Substitutions in a minibinder against a bacterial nucleotidyltransferase domain-containing protein

The target is a bacterial nucleotidyltransferase domain-containing protein.

Target sequence: MTKVDDTLLQEMTDRLVRTFAPEQVILFGSRAWGRPDEGSDVDLYVIVSESSERPLQRARRALACLSGLQVAKDVLVRTRAEAEKFRDVYASLESQVFEKGRVLYERH

Starting binder sequence: NYLRGLLKEMREIPNLEDLKSDRDFFIEQARINVELKGGSDPKLRKEYEEIKRRLEEVYEEIKREREANQ

The two are predicted to dock like this:
Amino acid sequence: MTKVDDTLLQEMTDRLVRTFAPEQVILFGSRAWGRPDEGSDVDLYVIVSESSERPLQRARRALACLSGLQVAKDVLVRTRAEAEKFRDVYASLESQVFEKGRVLYERH
Amino acid sequence: NYLRGLLKEMREIPNLEDLKSDRDFFIEQARINVELKGGSDPKLRKEYEEIKRRLEEVYEEIKREREANQ
């Protein structure tokens, strides 16, 4: 059983950065703004500039590149345009990710 | 939630073989997550079975719809 700490989050982030060359990787859910326990998922929202893949194909690639890491995880990969579409929608996931998420990586 | 998003996105997959492969992939990911969270917990196993059932159900629904449109 692997403890979720900054080292694990950095490794997950590094793999996602190599795979997607994203604009951002953002931690959301209980580990970002809730009361996580050892079994809580690591929920990641990955923002890319553009993509020729369908969203589910992106999620599949994201989980595949994190294969072998001993942590429960869910990953969403969205283009900037897709994420911004819902940013101002009341109670949307994106509004919470942008408001309360913990940015693990940002291109600049 | 995450599952609802996955199910909605499945409808965008045009090839039934790819759809079946993605269904199986995400079922396996759900199983792995339950194992990592303490796989003998009956509540977690029920959650896994529901995820699996929903993914299988949506696959069969899409398959039927596409076959009916041929």

All structures and binding effects here are computed predictions, not measurements.

The first trial, K37N, scores below the starting design. K37, on binder helix 2, rests against target loop residues G39 and A72 and forms a salt bridge with target D41. The variant has no reliable pose, probably because asparagine is too short and lacks the charge.

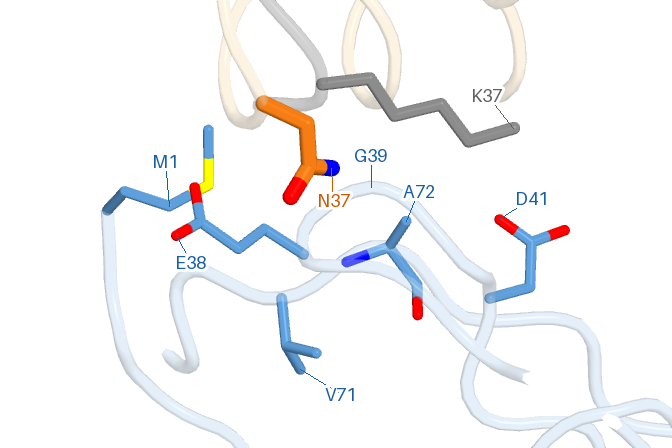
K37N near target G39, D41 and A72, with the old side chain gray, the new one orange and target residues blue. The close-ups each come from a single predicted structure, whose polar contacts are dashed; the discussion ignores those that don't recur across predictions.

N33M is predicted to destabilize the complex. N33, also on helix 2, contacts target A72 and hydrogen bonds to the backbone of target K73. Methionine has no amide to make that bond, which may explain why its placement is uncertain.

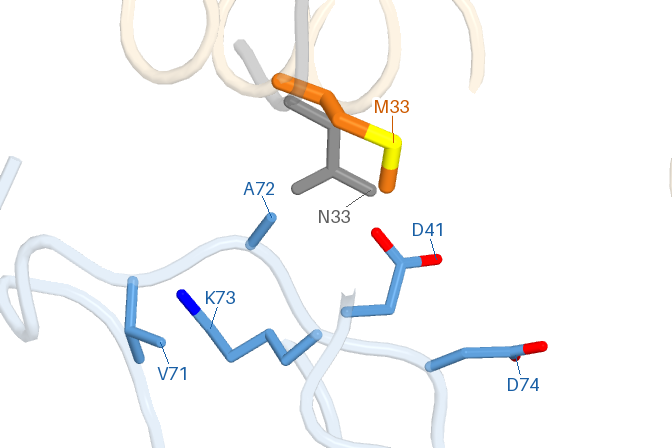
N33M beside target A72 and K73.

With F25I, computed binding goes down. The helix 2 phenylalanine lies against R60 and L63 of a target helix. The variant does not dock convincingly, suggesting that a smaller, branched hydrophobic group cannot replace the ring.

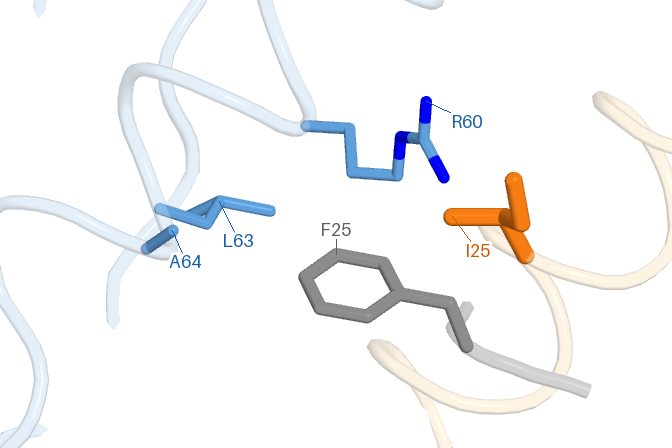
F25I with target R60, L63 and A64.

D22W scores below the starting design. D22 on helix 2 pairs with target R60, a salt bridge that bulky, neutral tryptophan cannot form. No dependable pose emerges.

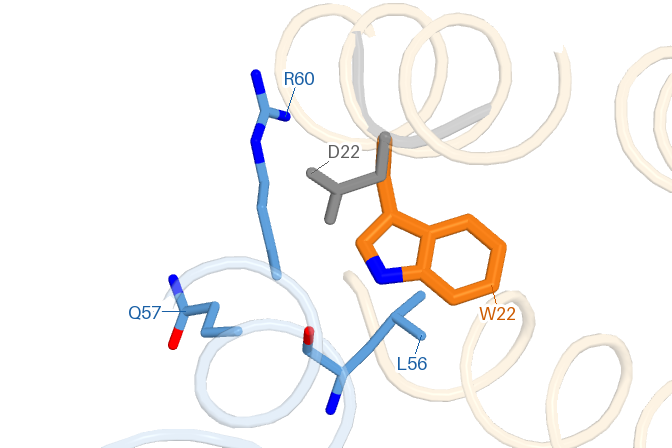
D22W overlaid on the earlier pose, near target L56, Q57 and R60.

Computed binding goes down with L36G. L36 on helix 2 covers target loop residues Q70, V71 and A72. Glycine removes that side chain and may also loosen the helix, and the binding mode is left unresolved.

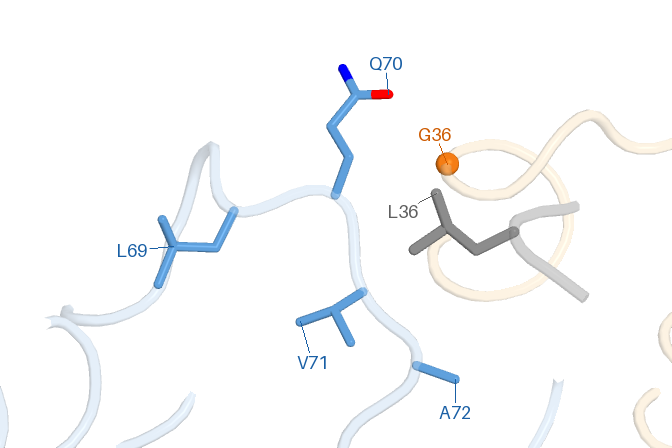
L36G beside target Q70, V71 and A72.

I13S scores above the starting design and becomes the current lead. In this binder loop, isoleucine and serine both only graze target R54 and L56, so direct contacts do not explain the gain. Binder D22 acquires a hydrogen bond to target Q57, hinting at an indirect effect.

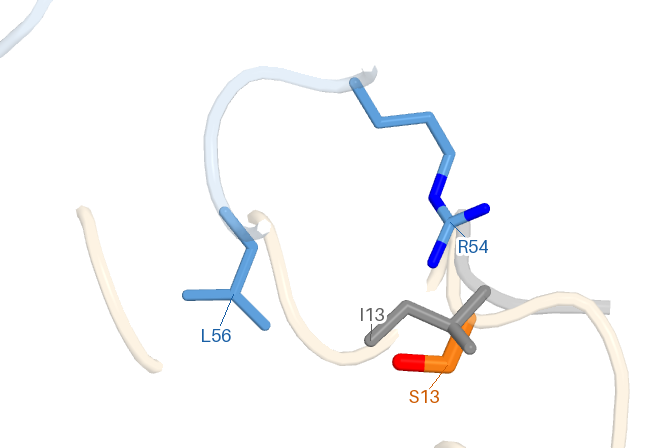
I13S near target R54 and L56.

S21N is predicted to destabilize the complex relative to the current lead. S21 on helix 2 hydrogen bonds to target R60, whereas asparagine makes only marginal contact. The short hydroxyl seems better placed than the longer amide.

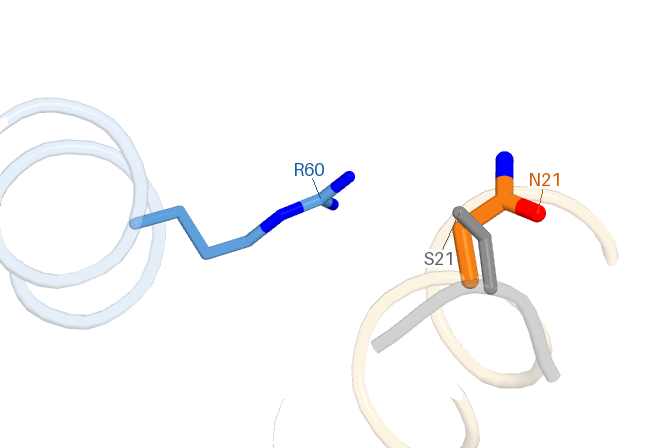
S21N beside target R60.

P14V+L36E scores far below the current lead. Beforehand, binder loop residue P14 brushes target R54 and binder L36 sits against target Q70 and V71; afterward, the binder cannot be placed reliably. A charge at a packing site or a less rigid loop could be responsible, and the trial does not separate them.

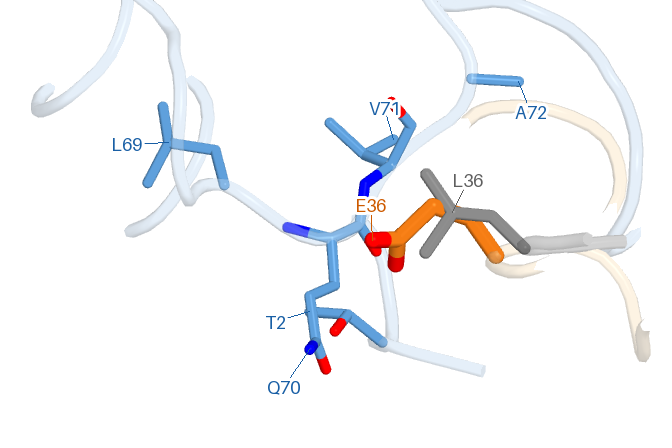
L36E with target Q70, V71 and A72.

With G5T, computed binding goes up sharply, and the substitution joins I13S in the current lead. Glycine on binder helix 1 has no steady target contact, while threonine lightly touches target L76 and R78. Binder Y2 also gains a hydrogen bond to the backbone of target V75. These contacts seem modest for so large an effect, so replacing flexible glycine may also steady the helix.

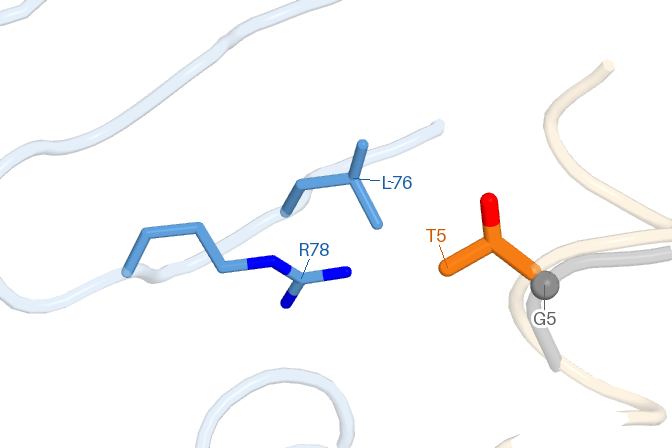
G5T near target L76 and R78.

N33L is predicted to destabilize the complex strongly. Leucine is close to asparagine in size but cannot reproduce its side-chain bond to the target K73 backbone, and the pose becomes uncertain. Together with N33M, this suggests that packing against target A72 is not enough.

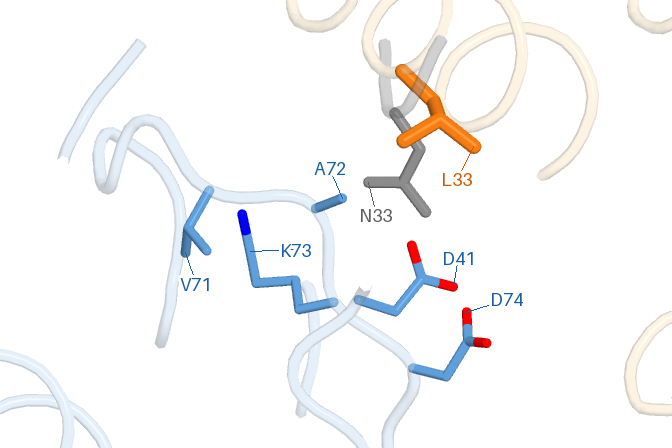
N33L beside target A72 and K73.

L6A scores far below the current lead. L6 on helix 1 only skims target L56 at this stage, so that contact hardly explains why the variant lacks a credible pose. The leucine may also support the binder's own fold.

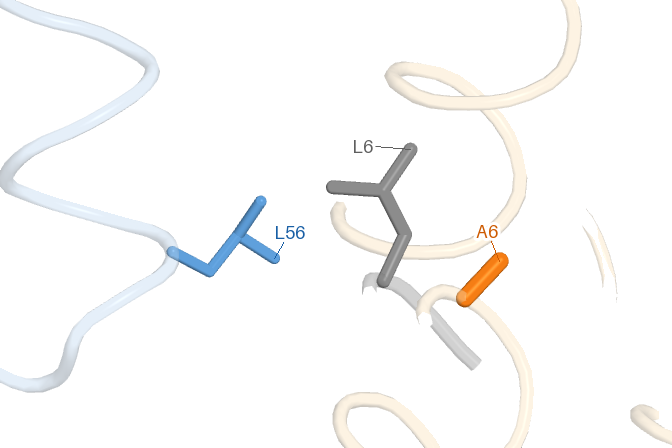
L6A next to target L56.

Computed binding goes down steeply with E9K. E9 on helix 1 lies against target P55 and L56 and forms a salt bridge with target R78. Lysine probably turns that attraction into repulsion, although the variant's placement is too uncertain to show it.

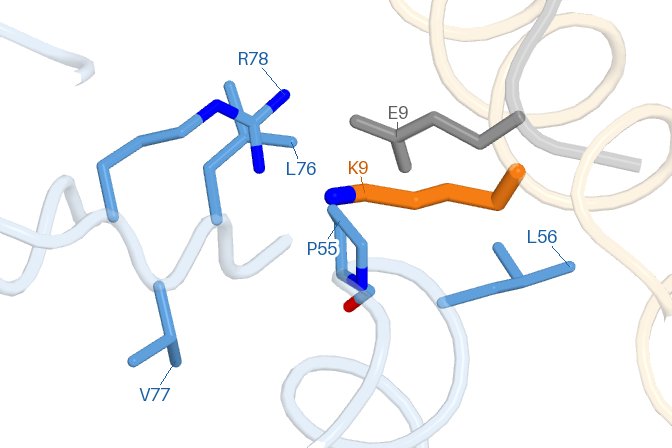
E9K overlaid on the earlier pose, near target P55, L56 and R78.

D22Y scores far below the current lead. Binder D22 now forms salt bridges with target R54 and R60, contacts target L56 and hydrogen bonds to target Q57. Tyrosine gives no settled pose, consistent with a large neutral ring being ill suited to this positive site.

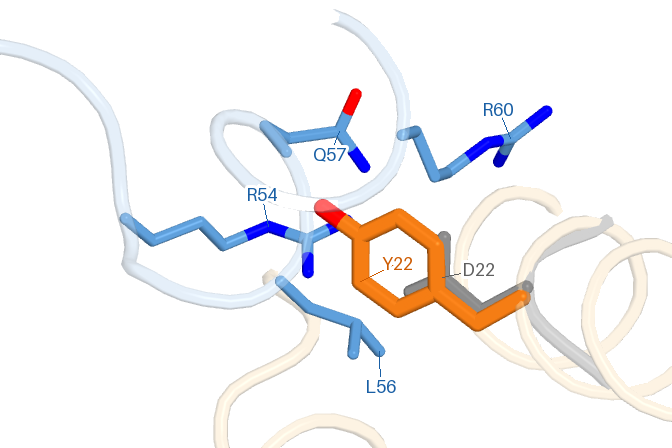
D22Y overlaid on the earlier pose, with target R54, Q57 and R60.

Q29K is predicted to destabilize the complex greatly. Q29 on helix 2 rests on target L63, whereas lysine meets target L93 and pairs with target E94 in a different binding pose. The new salt bridge apparently does not compensate for the rearrangement.

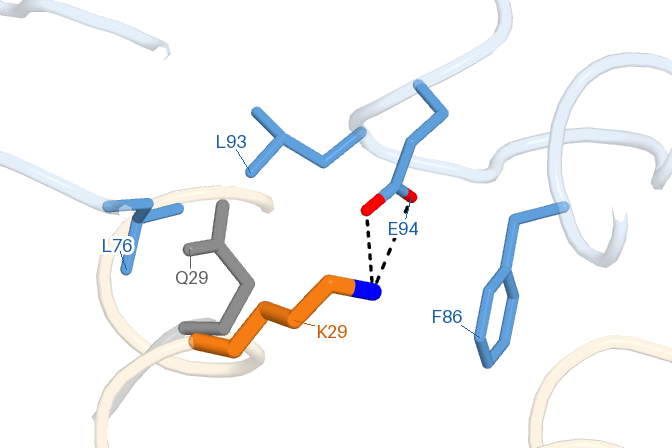
Q29K near target L93 and E94, with the earlier binder overlaid on the new pose.

Y2L+S13A is predicted to stabilize the complex, and both substitutions enter the current lead. On helix 1, leucine keeps tyrosine's contacts with target strand residues D74 and L76, gives up the bond to target V75 and reaches target F28. Alanine, like serine, only grazes target R54. Elsewhere, binder M10 now contacts target L56, and binder E12 contacts target P55. Broader nonpolar packing may explain the gain, but neither substitution can be credited alone.

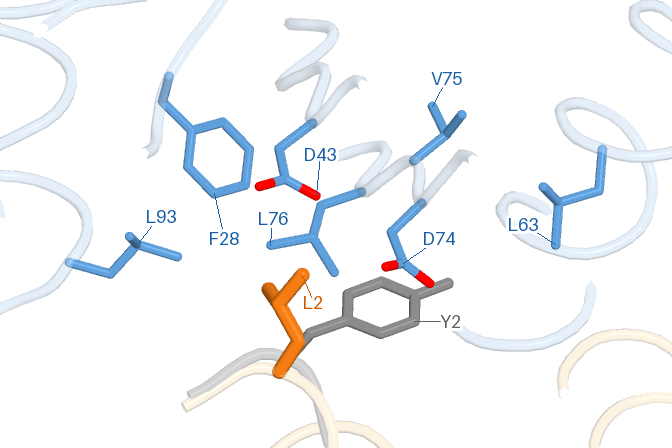
Y2L with target F28, D74 and L76.

With D22I, computed binding goes down sharply. Isoleucine cannot pair with target R54 and R60 or offer a side-chain hydrogen bond to target Q57, and the docking is unreliable. It is much smaller than tryptophan or tyrosine, so lost charge is a likelier common cause than bulk.

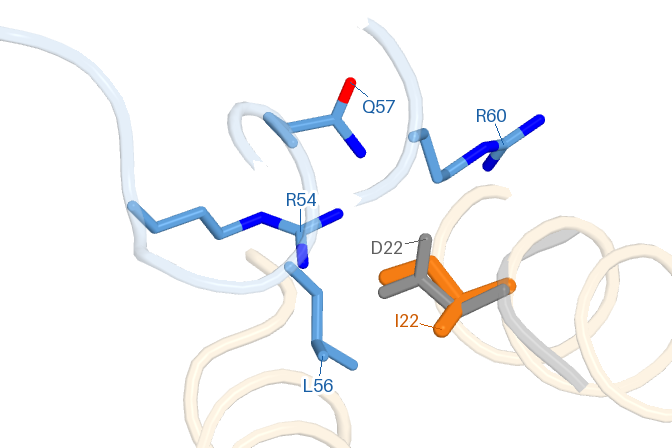
D22I overlaid on the earlier pose, with target R54, Q57 and R60.

F26R scores far below the current lead. F26 on helix 2 lies against target L56 and R60; arginine keeps the former and pairs with target D74. Binder S21 gains a backbone hydrogen bond to target R60, but binder L6 and M10 lose their packing with target L56, as does binder E12 with target P55. The polar gains appear not to offset the disturbed packing.

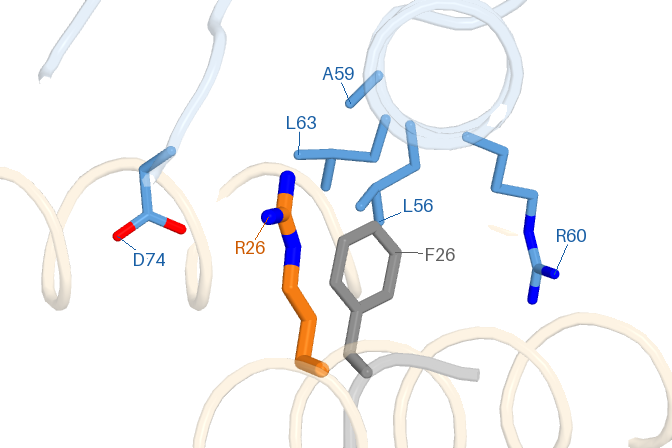
F26R among target L56, R60 and D74.

K37F is predicted to destabilize the complex strongly. Phenylalanine retains contact with target G39 and A72 and adds target M1 and E38, but forfeits the salt bridge to target D41. Binder F26 gains target L63, while binder E9 and E12 lose target P55 and binder M10 loses target L56. As with K37N, the missing charge probably matters.

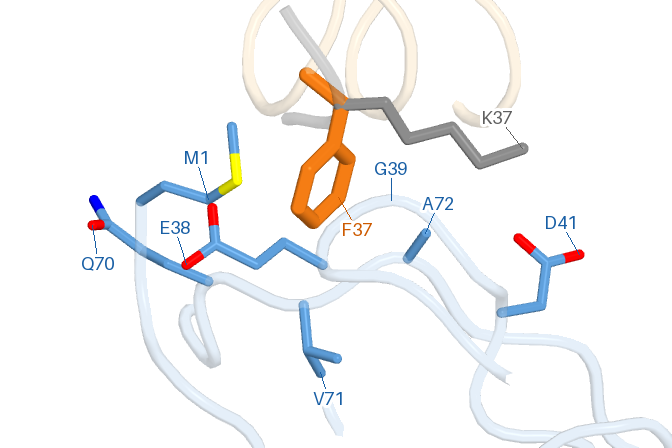
K37F near target E38, G39, D41 and A72.

The best design in the series comes from the Y2L+S13A trial. It differs from the starting design by Y2L+G5T+I13A, scores far above it and has a confidently modeled interface.

Final binder sequence: NLLRTLLKEMREAPNLEDLKSDRDFFIEQARINVELKGGSDPKLRKEYEEIKRRLEEVYEEIKREREANQ

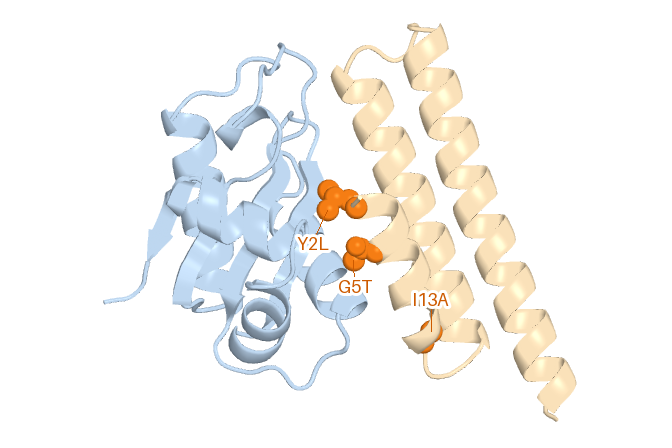
The final complex, with the target pale blue, the binder pale orange and side chains that differ from the start as orange spheres.

Against this target, the predictions favor nonpolar packing flanked by matched charges. They favor aspartate at binder position 22 facing target R54 and R60, glutamate at 9 facing target R78, and lysine at 37 facing target D41. Short polar side chains are preferred at binder 21, where serine bonds to target R60, and at 33, where asparagine bonds to the target K73 backbone.

For packing, the models favor phenylalanines at binder 25 and 26, leucine at 6 and glutamine at 29 against the target helix carrying L56, R60 and L63, with leucine at binder 36 on target Q70 and V71. Threonine is preferred to glycine at binder 5, and a small residue to isoleucine at 13. Leucine at binder 2 is supported only in combination with alanine at 13.

The predictions argue against removing or reversing the paired charges, making binder position 33 hydrophobic, shrinking the packing residues, or putting positive charges at binder 26 or 29, even when these form a new salt bridge.